# Questions and answers on a nanobody against UPF0212 protein ENP88_05795

The target is UPF0212 protein ENP88_05795, from Archaeoglobi.

Target sequence: MPDYIVAVQVGWIVKKVKSVEDAIRIAIAEAGKKLSPDLSFVRINVGTLDCPKCGSTFKSAFLVSKTALVGLVLEMKVFNAQSKEHAERIAKREIGKRMPNIAIEVLDVKEI

Starting nanobody, numbered sequentially from its first residue: EVQLVESGGGLVQAGGSLRLSCVASGILISLAKMAWYRQPPGNERDWVATIGYLRTKYADSVKGRFTVSRDNAKNTLYLQMNSLEPEDTATYYCWDKKRKIWGQGTLVTVSS

Structure prediction before any mutation:
Amino acid sequence: MPDYIVAVQVGWIVKKVKSVEDAIRIAIAEAGKKLSPDLSFVRINVGTLDCPKCGSTFKSAFLVSKTALVGLVLEMKVFNAQSKEHAERIAKREIGKRMPNIAIEVLDVKEI
Amino acid sequence: EVQLVESGGGLVQAGGSLRLSCVASGILISLAKMAWYRQPPGNERDWVATIGYLRTKYADSVKGRFTVSRDNAKNTLYLQMNSLEPEDTATYYCWDKKRKIWGQGTLVTVSS
């Protein structure tokens, strides 16, 4: 059975920050902590944010009143999946276990 | 306010090359699943290429001759078309999969 890379996007809330740059650094660190130790192999990159009303895309973070929403991309290698769709389900399940109450959107899947 | 605007079409001799551009506004294309389609005169739109976060795919009829890429700084999707043949004559469209938005198209005519 083949291996896959699954890329997903999550929105990460960071409180009590004054800059987008700090919010991004904190979001990456907090997401990494939530994934550790079992999913420490998952790569974390900066993502984008979509406006739910109009569909426009914003850069990596949106800061209002010391609270930031940060878009993150998580790249997870999934071994021995039965299909692309199976790999997607595994990635969403495993990441979701470590990140409850966070919506997870699949961006892409690649067989390796 | 999401818009896709294609350009770079024109008349070219068989064997020649063109580079098409698709400038996006209202979205950031860096993570977007985007595609090029073409509509030959009097025919339906045909898929040409897709660029995703992890993968780029091409129709068999254009493999090895066409290359899709993006420039995130300019928020622009490109289609480099080499070794053009009269069968490549069409109006070329870029497409955003998530928002199901088309550009207005740019006409490419390949003469014998």
């Amino acid at each position: 059975m083949p291996d896959y890379i699954v890329a997903v996007q999550v929105g990460w809330i960071v409180k009590k920050v004054k800059s987008v740059e700090d919010a991004i650094r904190i979001a990456i660190a907090e997401a990494g902590k939530k994934l550790s130790p079992d999913l420490s192999f998952v790569r974390i990159n900066v993502g984008t944010l979509d406006c739910p009303k109009c569909g426009s895309t914003f850069k990596s973070a949106f800061l209002v009143s010391k609270t930031a929403l940060v878009g993150l991309v998580l790249e997870m290698k999934v071994f021995n999946a039965q299909s692309k769709e199976h790999a997607e389900r595994i990635a969403k399940r495993e990441i979701g276990k470590r990140m409850p109450n966070i919506a997870i959107e699949v961006l892409d899947v690649k067989e390796i | 306010e999401v818009q896709l605007v294609e350009s770079g079409g024109g008349l070219v001799q068989a064997g020649g090359s063109l580079r098409l551009s698709c400038v996006a506004s209202g979205i950031l294309i860096s993570l977007a699943k985007m595609a090029w389609y073409r509509q030959p005169p009097g025919n339906e739109r045909d898929w040409v290429a897709t660029i995703g976060y992890l993968r780029t795919k091409y129709a068999d009829s254009v493999k090895g001759r066409f290359t899709v890429s993006r420039d995130n700084a300019k928020n622009t999707l490109y289609l480099q078309m080499n070794s053009l043949e009269p069968e490549d004559t069409a109006t070329y469209y870029c497409w955003d999969k998530k928002r199901k938005i088309w550009g207005q198209g740019t006409l490419v005519t390949v003469s014998s």

Every structure and outcome here is computed, not measured; none of these effects has been tested in the laboratory.

## p.Leu31Thr

What happens when Leu31, in CDR1, becomes threonine? In the starting nanobody, the first template, this leucine lies against the target's Gly47, Thr48 and Val73.

Result: The mutation is predicted to be beneficial, and this candidate becomes the template. Thr31 still touches Gly47 and Thr48, adds a hydrogen bond to Thr48, and exchanges Val73 for Leu107, which the binder's Tyr53 now reaches too. A likely reason is that threonine's hydroxyl suits polar Thr48 better than a purely greasy side chain does.

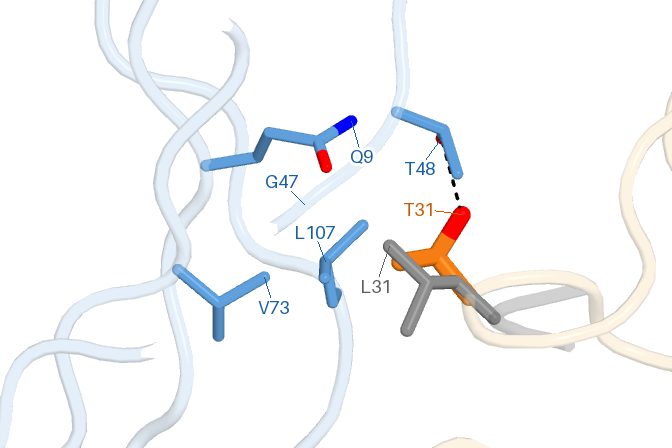
p.Leu31Thr, with the old side chain in gray, the new one in orange and the target's Gln9, Gly47, Thr48, Val73 and Leu107 in blue. The close-ups each come from a single predicted structure, whose polar contacts are dashed; only those that persist from model to model count as bonds in the text.

## p.Arg55Lys

Does it matter which positive side chain sits at position 55, in CDR2? The template's Arg55 forms a salt bridge with the target's Asp108, bonds to the backbone of Val109 and rests on Val109 and Lys110. It also lies near Lys84, a like charge.

Result: The swap is predicted to be neutral, and the template stays. Lys55 keeps the salt bridge and the bond to Val109's backbone, losing only some contact with Val109. Preserved charge probably explains the small effect.

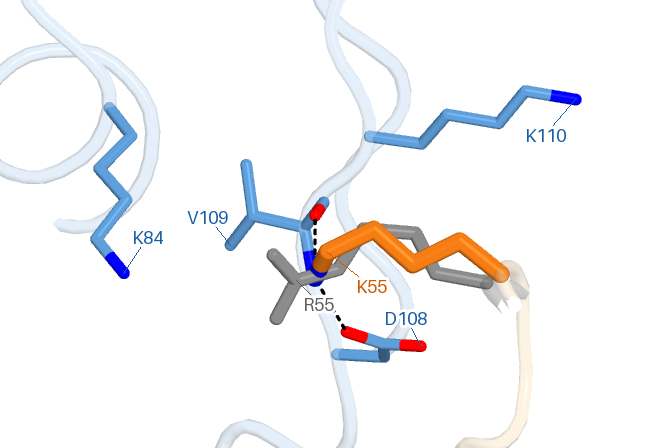
p.Arg55Lys beside the target's Lys84, Asp108, Val109 and Lys110.

## p.Ser30Ala, p.Thr31Phe, p.Tyr53Ser and p.Arg55Met

Can four loop positions change together? Ser30 has little contact, and Thr31 bonds to the target's Thr48. Tyr53 covers Ala7, Val73, Glu75 and Leu107 and bonds to Asn45 and Glu75, while Arg55 pairs with Asp108.

Result: This candidate is predicted to be strongly deleterious, and the template stays. The model finds no reliable placement for it, so there are no new contacts to read. Serine is too small to replace tyrosine's ring, which may contribute, but the four mutations are not separated.

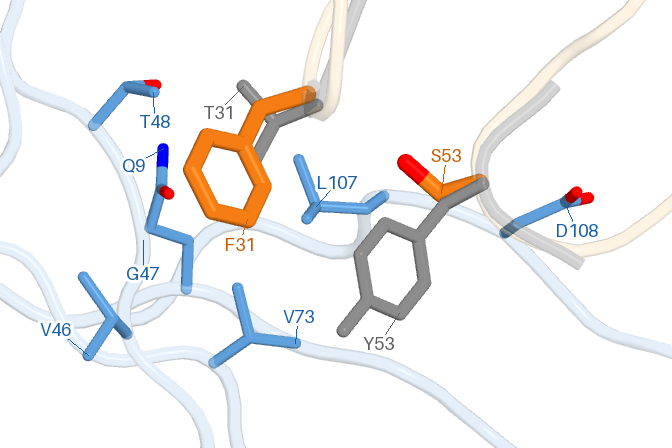
p.Thr31Phe and p.Tyr53Ser laid onto the earlier design's pose, with the target's Gln9, Val46, Gly47, Thr48, Val73, Leu107 and Asp108.

## p.Gly52Val

What does a branched side chain do at position 52, in CDR2? The template's Gly52 only grazes the target's Asp108.

Result: This single mutation is predicted to be strongly deleterious, leaving the template unchanged. Its binding pose is no longer predicted with confidence. Valine's bulk may be too much for a spot so close to the target.

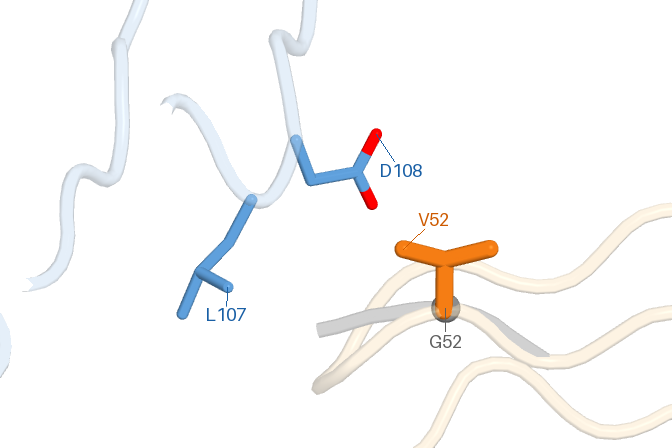
p.Gly52Val laid onto the earlier design's pose, near the target's Leu107 and Asp108.

## p.Leu28Phe, p.Leu54His and p.Arg55Tyr

How does the template respond to three new rings? Leu28, in CDR1, lies against the target's Thr48, Thr57, Phe58 and Lys59. In CDR2, Leu54 covers Ile5, Ala7, Asp108, Val109 and Lys110, and Arg55 pairs with Asp108.

Result: The candidate is predicted to bind far more weakly, so the template remains. Again the model cannot place it reliably. Histidine is more polar than leucine and may suit Ile5 and Ala7 less well, though no mutation here is tested alone.

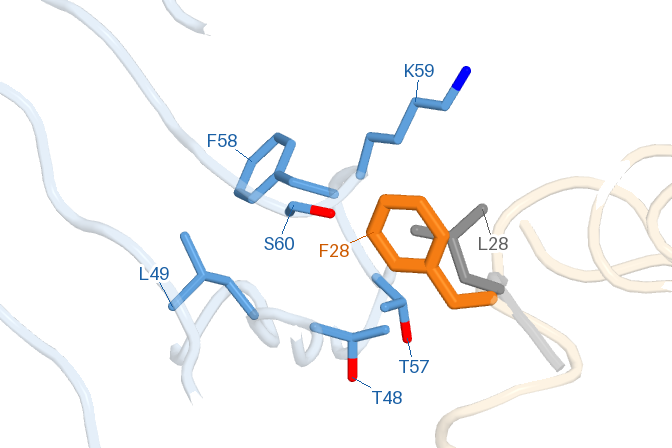
p.Leu28Phe laid onto the earlier design's pose, with the target's Thr48, Leu49, Thr57, Phe58, Lys59 and Ser60.

## p.Leu28Ile, p.Ser30Asn and p.Leu54Phe

Would a ring at position 54 help, alongside two modest CDR1 changes? The template's Leu54 already covers Ile5, Ala7 and the 108–110 stretch of the target; Leu28 touches Thr48 through Lys59, and Ser30 adds little.

Result: The combination is predicted to be deleterious, and the template holds. Phe54 gains contact with Val6, while Ile28 and Asn30 match their predecessors. However, Thr31 loses its contact with Gly47 and Thr48, and Arg55 loses its backbone bond to Asp108. The larger ring may disturb its neighbours, but this is uncertain.

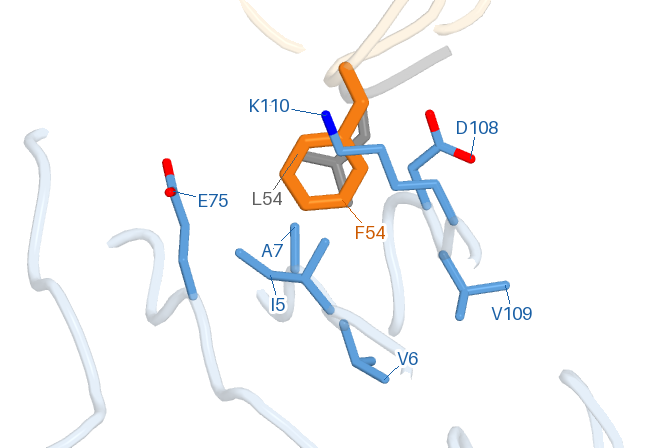
p.Leu54Phe against the target's Ile5, Val6, Ala7, Glu75, Asp108, Val109 and Lys110.

## p.Gly26Glu, p.Thr31Ser, p.Leu54Tyr and p.Arg99Lys

Can more polar groups serve at these four positions? In the template, Gly26 makes a backbone-to-backbone bond with the target's Thr57, and Thr31 bonds to Thr48. Leu54 covers Ile5 and Ala7, and Arg99, in CDR3, pairs with Asp50 and bonds to Thr57 and Gly55's backbone.

Result: This candidate is predicted to bind more weakly, so nothing is carried forward. Glu26 gains a bond to Ser56 and Tyr54 one to Glu75, but Tyr53 loses its bonds to Asn45 and Glu75. Lys99 keeps Asp50 but loses Thr57. Ser31 keeps only its hydrogen bond, plausibly because it lacks threonine's methyl group. The contributions cannot be separated.

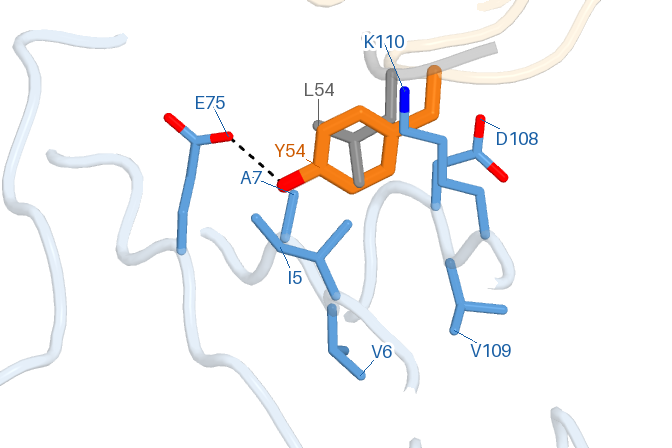
p.Leu54Tyr against the target's Ile5, Val6, Ala7, Glu75, Asp108, Val109 and Lys110.

## p.Leu28Gly, p.Ser30Asn and p.Leu54Phe

What if position 28 has no side chain at all? The template's Leu28 touches the target's Thr48, Thr57, Phe58 and Lys59; Ser30 and Leu54 are as described before.

Result: The set is predicted to be deleterious, and the template stays. Asn30 now bonds to Thr48 and Phe54 reaches Val6, yet Gly28 keeps only a trace of contact with Phe58. Gly26 loses its bond with Thr57, and Thr31 its contact with Gly47 and Thr48. Glycine cannot replace leucine's contacts, a possible part of the cause.

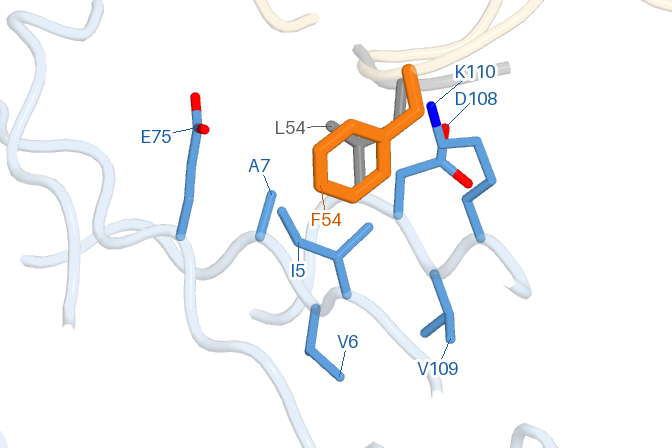
p.Leu54Phe against the target's Ile5, Val6, Ala7, Glu75, Asp108, Val109 and Lys110.

## p.Ser30Arg, p.Arg55Thr and p.Lys57Ser

Can positive charge leave CDR2 while some enters CDR1? In the template, Ser30 has little contact, Arg55 holds Asp108 by a salt bridge, and Lys57 has no steady contact with the target.

Result: The candidate is predicted to be beneficial and becomes the template. Arg30 bonds to Gly47's backbone and to Ser60. Thr55 gives up the salt bridge but still hydrogen-bonds to Asp108, and Ser57 remains without steady contact. Arg30's new bonds may help, though the three mutations are not isolated.

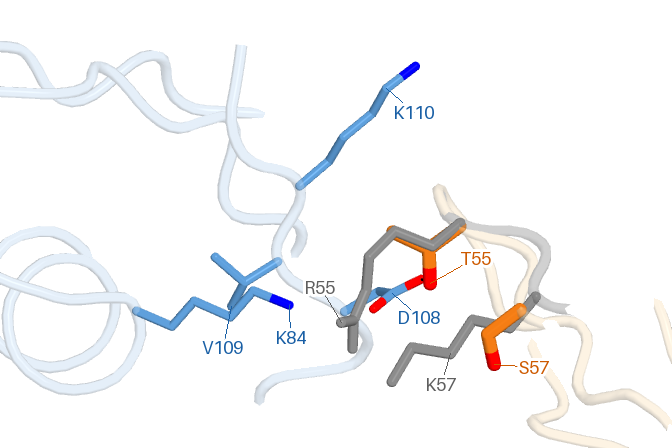
p.Arg55Thr and p.Lys57Ser near the target's Lys84, Asp108, Val109 and Lys110.

## p.Gly26Asp, p.Arg30Ala, p.Gly52Pro and p.Thr55Leu

Do the new template's polar contacts matter? Gly26 bonds with the target's Thr57, Arg30 with Gly47's backbone and Ser60, and Thr55 with Asp108. Gly52 sits close to Asp108.

Result: The predicted effect is strongly deleterious, and the template is kept. No dependable pose emerges. Neither Ala30 nor Leu55 has a side chain able to hydrogen-bond, which may contribute, but the four changes remain entangled.

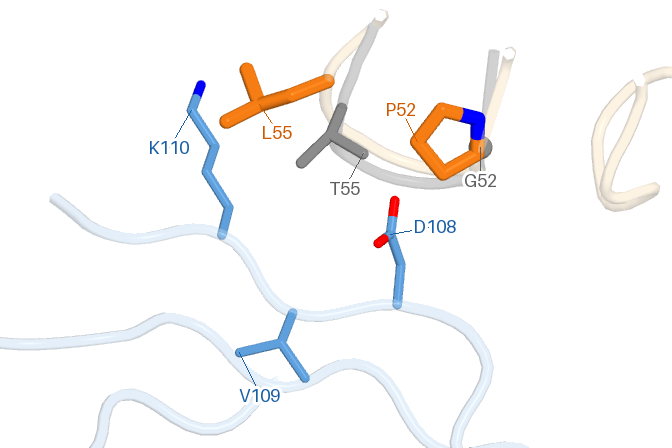
p.Thr55Leu and p.Gly52Pro laid onto the earlier design's pose, near the target's Asp108, Val109 and Lys110.

## p.Gly26Tyr, p.Ile27Tyr, p.Arg30Tyr and p.Thr55Trp

How does the template take four large aromatic residues? Gly26 bonds with the target's Thr57, which Ile27 also touches; Arg30 and Thr55 make the polar contacts already described.

Result: This candidate is predicted to bind far more weakly, so the template stands. Trp55 keeps a bond to Asp108 and adds one to Val109's backbone, while Tyr27 still touches Thr57. Tyr26, however, loses the backbone bond, and Tyr30 merely lies against Thr48. The loss of Arg30's hydrogen bonds is one plausible factor among several.

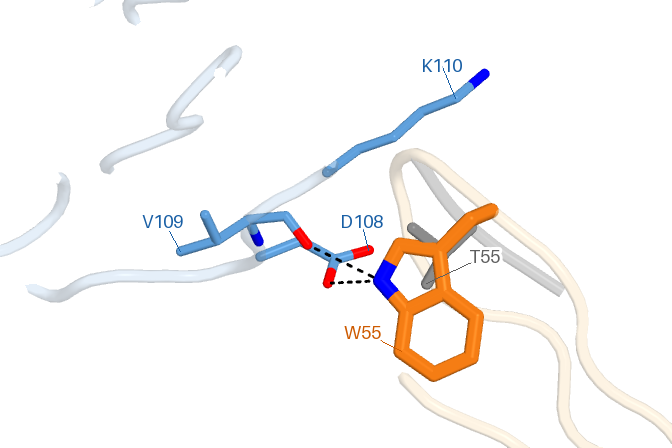
p.Thr55Trp near the target's Asp108, Val109 and Lys110.

## p.Thr55His

Is another polar side chain as good at position 55? The template's Thr55 bonds to Asp108 through both backbone and side chain and touches Lys110.

Result: Alone, this mutation is predicted to be deleterious, and the template stays. His55 keeps both kinds of bond to Asp108 and adds one to Val109's backbone. Tyr53 loses its bond to Asn45, but the contacts do not clearly explain the result.

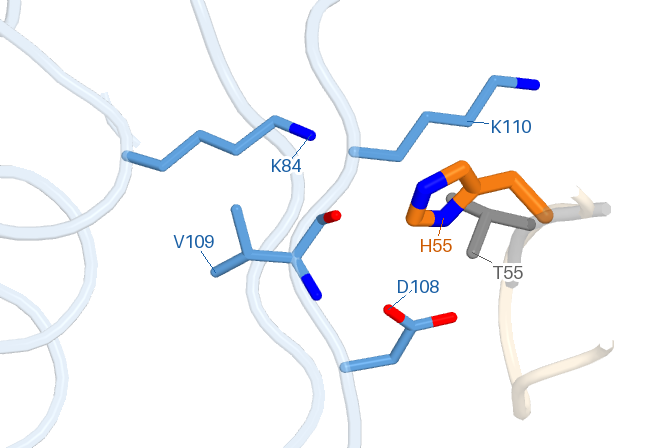
p.Thr55His near the target's Lys84, Asp108, Val109 and Lys110.

## p.Leu28Tyr, p.Arg30Asn, p.Tyr53Phe and p.Leu54Lys

What follows from exchanging greasy and polar groups across CDR1 and CDR2? The template's Leu28 touches Thr48, Thr57 and Lys59, and Arg30 bonds to Gly47's backbone and Ser60. Tyr53 bonds to Asn45 and Glu75, and Leu54 covers Ile5 and Ala7.

Result: The candidate is predicted to be strongly deleterious, and the template remains. Tyr28 gains a backbone bond to Thr57, and Lys54 a salt bridge with Glu75. Against that, Lys54 loses Ile5 and Ala7, Asn30 loses its predecessor's bonds, and Phe53, without a hydroxyl, loses Asn45 and Glu75. These losses plausibly outweigh the gains, in unknown proportions.

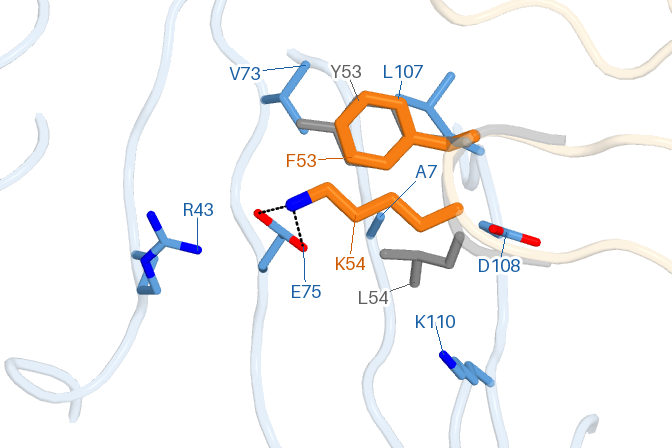
p.Tyr53Phe and p.Leu54Lys with the target's Ala7, Arg43, Val73, Glu75, Leu107, Asp108 and Lys110.

## p.Leu28Asp, p.Met34Leu and p.Lys97Asp

Can position 28 carry a negative charge? The template's Leu28 touches Thr48, Thr57 and Lys59. Met34, in CDR1, and Lys97, in CDR3, have no steady contact with the target.

Result: The combination is predicted to be neutral, so the template does not change. Asp28 touches only Thr48, and the other two positions still make no steady contact. The contacts do not show why losing part of the CDR1 surface costs so little.

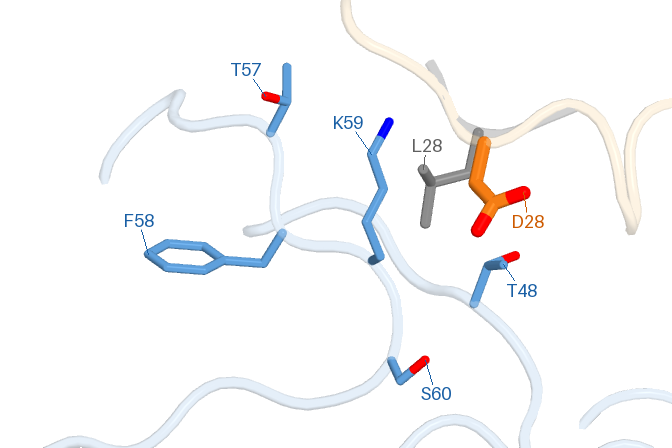
p.Leu28Asp near the target's Thr48, Thr57, Phe58, Lys59 and Ser60.

## p.Gly26Val, p.Arg30Tyr, p.Tyr53Thr and p.Thr55Phe

Could the polar and aromatic roles be redistributed? In the template, Gly26 bonds with Thr57, Arg30 with Gly47's backbone and Ser60, Tyr53 with Asn45 and Glu75, and Thr55 with Asp108.

Result: A strongly deleterious effect is predicted, and the template is retained. The model offers no trustworthy pose. Phe55 cannot hydrogen-bond to Asp108 through its side chain, a possible contributor that this group cannot isolate.

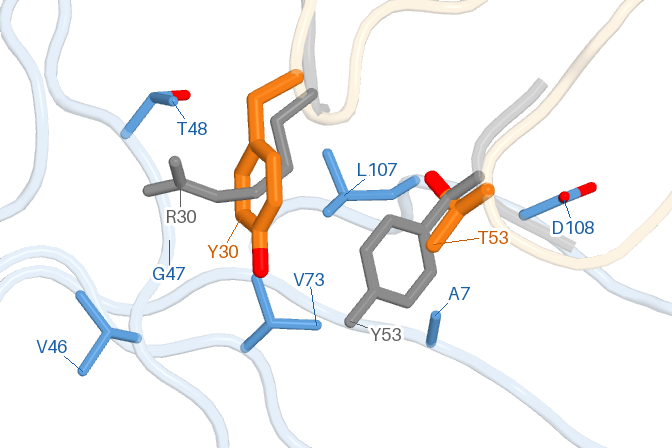
p.Tyr53Thr and p.Arg30Tyr laid onto the earlier design's pose, with the target's Ala7, Val46, Gly47, Thr48, Val73, Leu107 and Asp108.

## p.Leu28Asp, p.Ile29Val, p.Met34Leu and p.Gly52Ala

What if Asp28 and Leu34 return with two small changes? The template's Leu28 touches Thr48, Thr57 and Lys59, Gly52 only grazes Asp108, and Ile29 and Met34 have no steady contact.

Result: This candidate is predicted to be beneficial and becomes the template. Asp28 bonds to Thr48 and touches Phe58, Ala52 rests against Asp108, and Arg30 exchanges Ser60 for Thr48. In CDR3, Lys98 loses Asp50 and Arg99 loses Gly55's backbone. Alanine's small size may allow contact without crowding, but the gain cannot be assigned to one mutation.

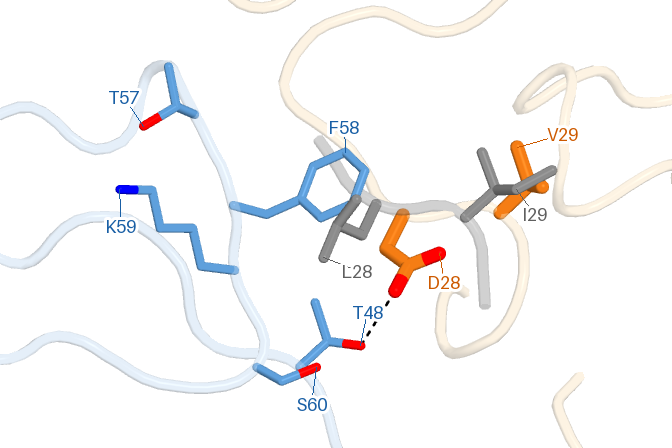
p.Leu28Asp and p.Ile29Val near the target's Thr48, Thr57, Phe58, Lys59 and Ser60.

## Which design leads overall?

The last candidate is the overall best, and it is predicted to bind far more tightly than the starting nanobody.

Final sequence: EVQLVESGGGLVQAGGSLRLSCVASGIDVRTAKLAWYRQPPGNERDWVATIAYLTTSYADSVKGRFTVSRDNAKNTLYLQMNSLEPEDTATYYCWDKKRKIWGQGTLVTVSS

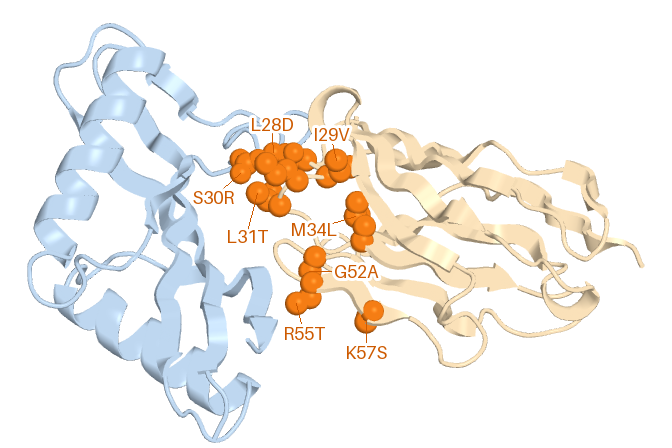
The whole final complex, with the target in pale blue, the binder in pale orange and the side chains that differ from the start as orange spheres.

## What does this target want from a binder?

The predictions favor a CDR2 centred on Tyr53 and Leu54. Tyr53 joins an aromatic ring to a hydroxyl, covering Ala7, Val73 and Leu107 while bonding to Glu75; serine, threonine and phenylalanine all appear in losing groups. Leu54 suits the greasy patch at Ile5 and Ala7. Larger rings, histidine and lysine there also coincide with losses, though never alone.

Position 55 favors a side chain that can bond to Asp108. Arginine and lysine are predicted to be equivalent, and threonine belongs to an improved group, but histidine shows that keeping this bond is not enough. Position 52 should stay small: valine alone is strongly unfavorable, while alanine appears in the best design.

In CDR1, threonine at 31 is favored over leucine. Arginine at 30 looks useful for reaching Gly47 and Thr48, though it is never tested alone. Aspartate at 28 is tolerated, and Gly26 is best left alone, since every group replacing it loses. In CDR3, positive Lys98 and Arg99 face acidic Glu105 and Asp50. Keeping both is the cautious choice: Lys98 is never varied, and Arg99 changes only within a losing group.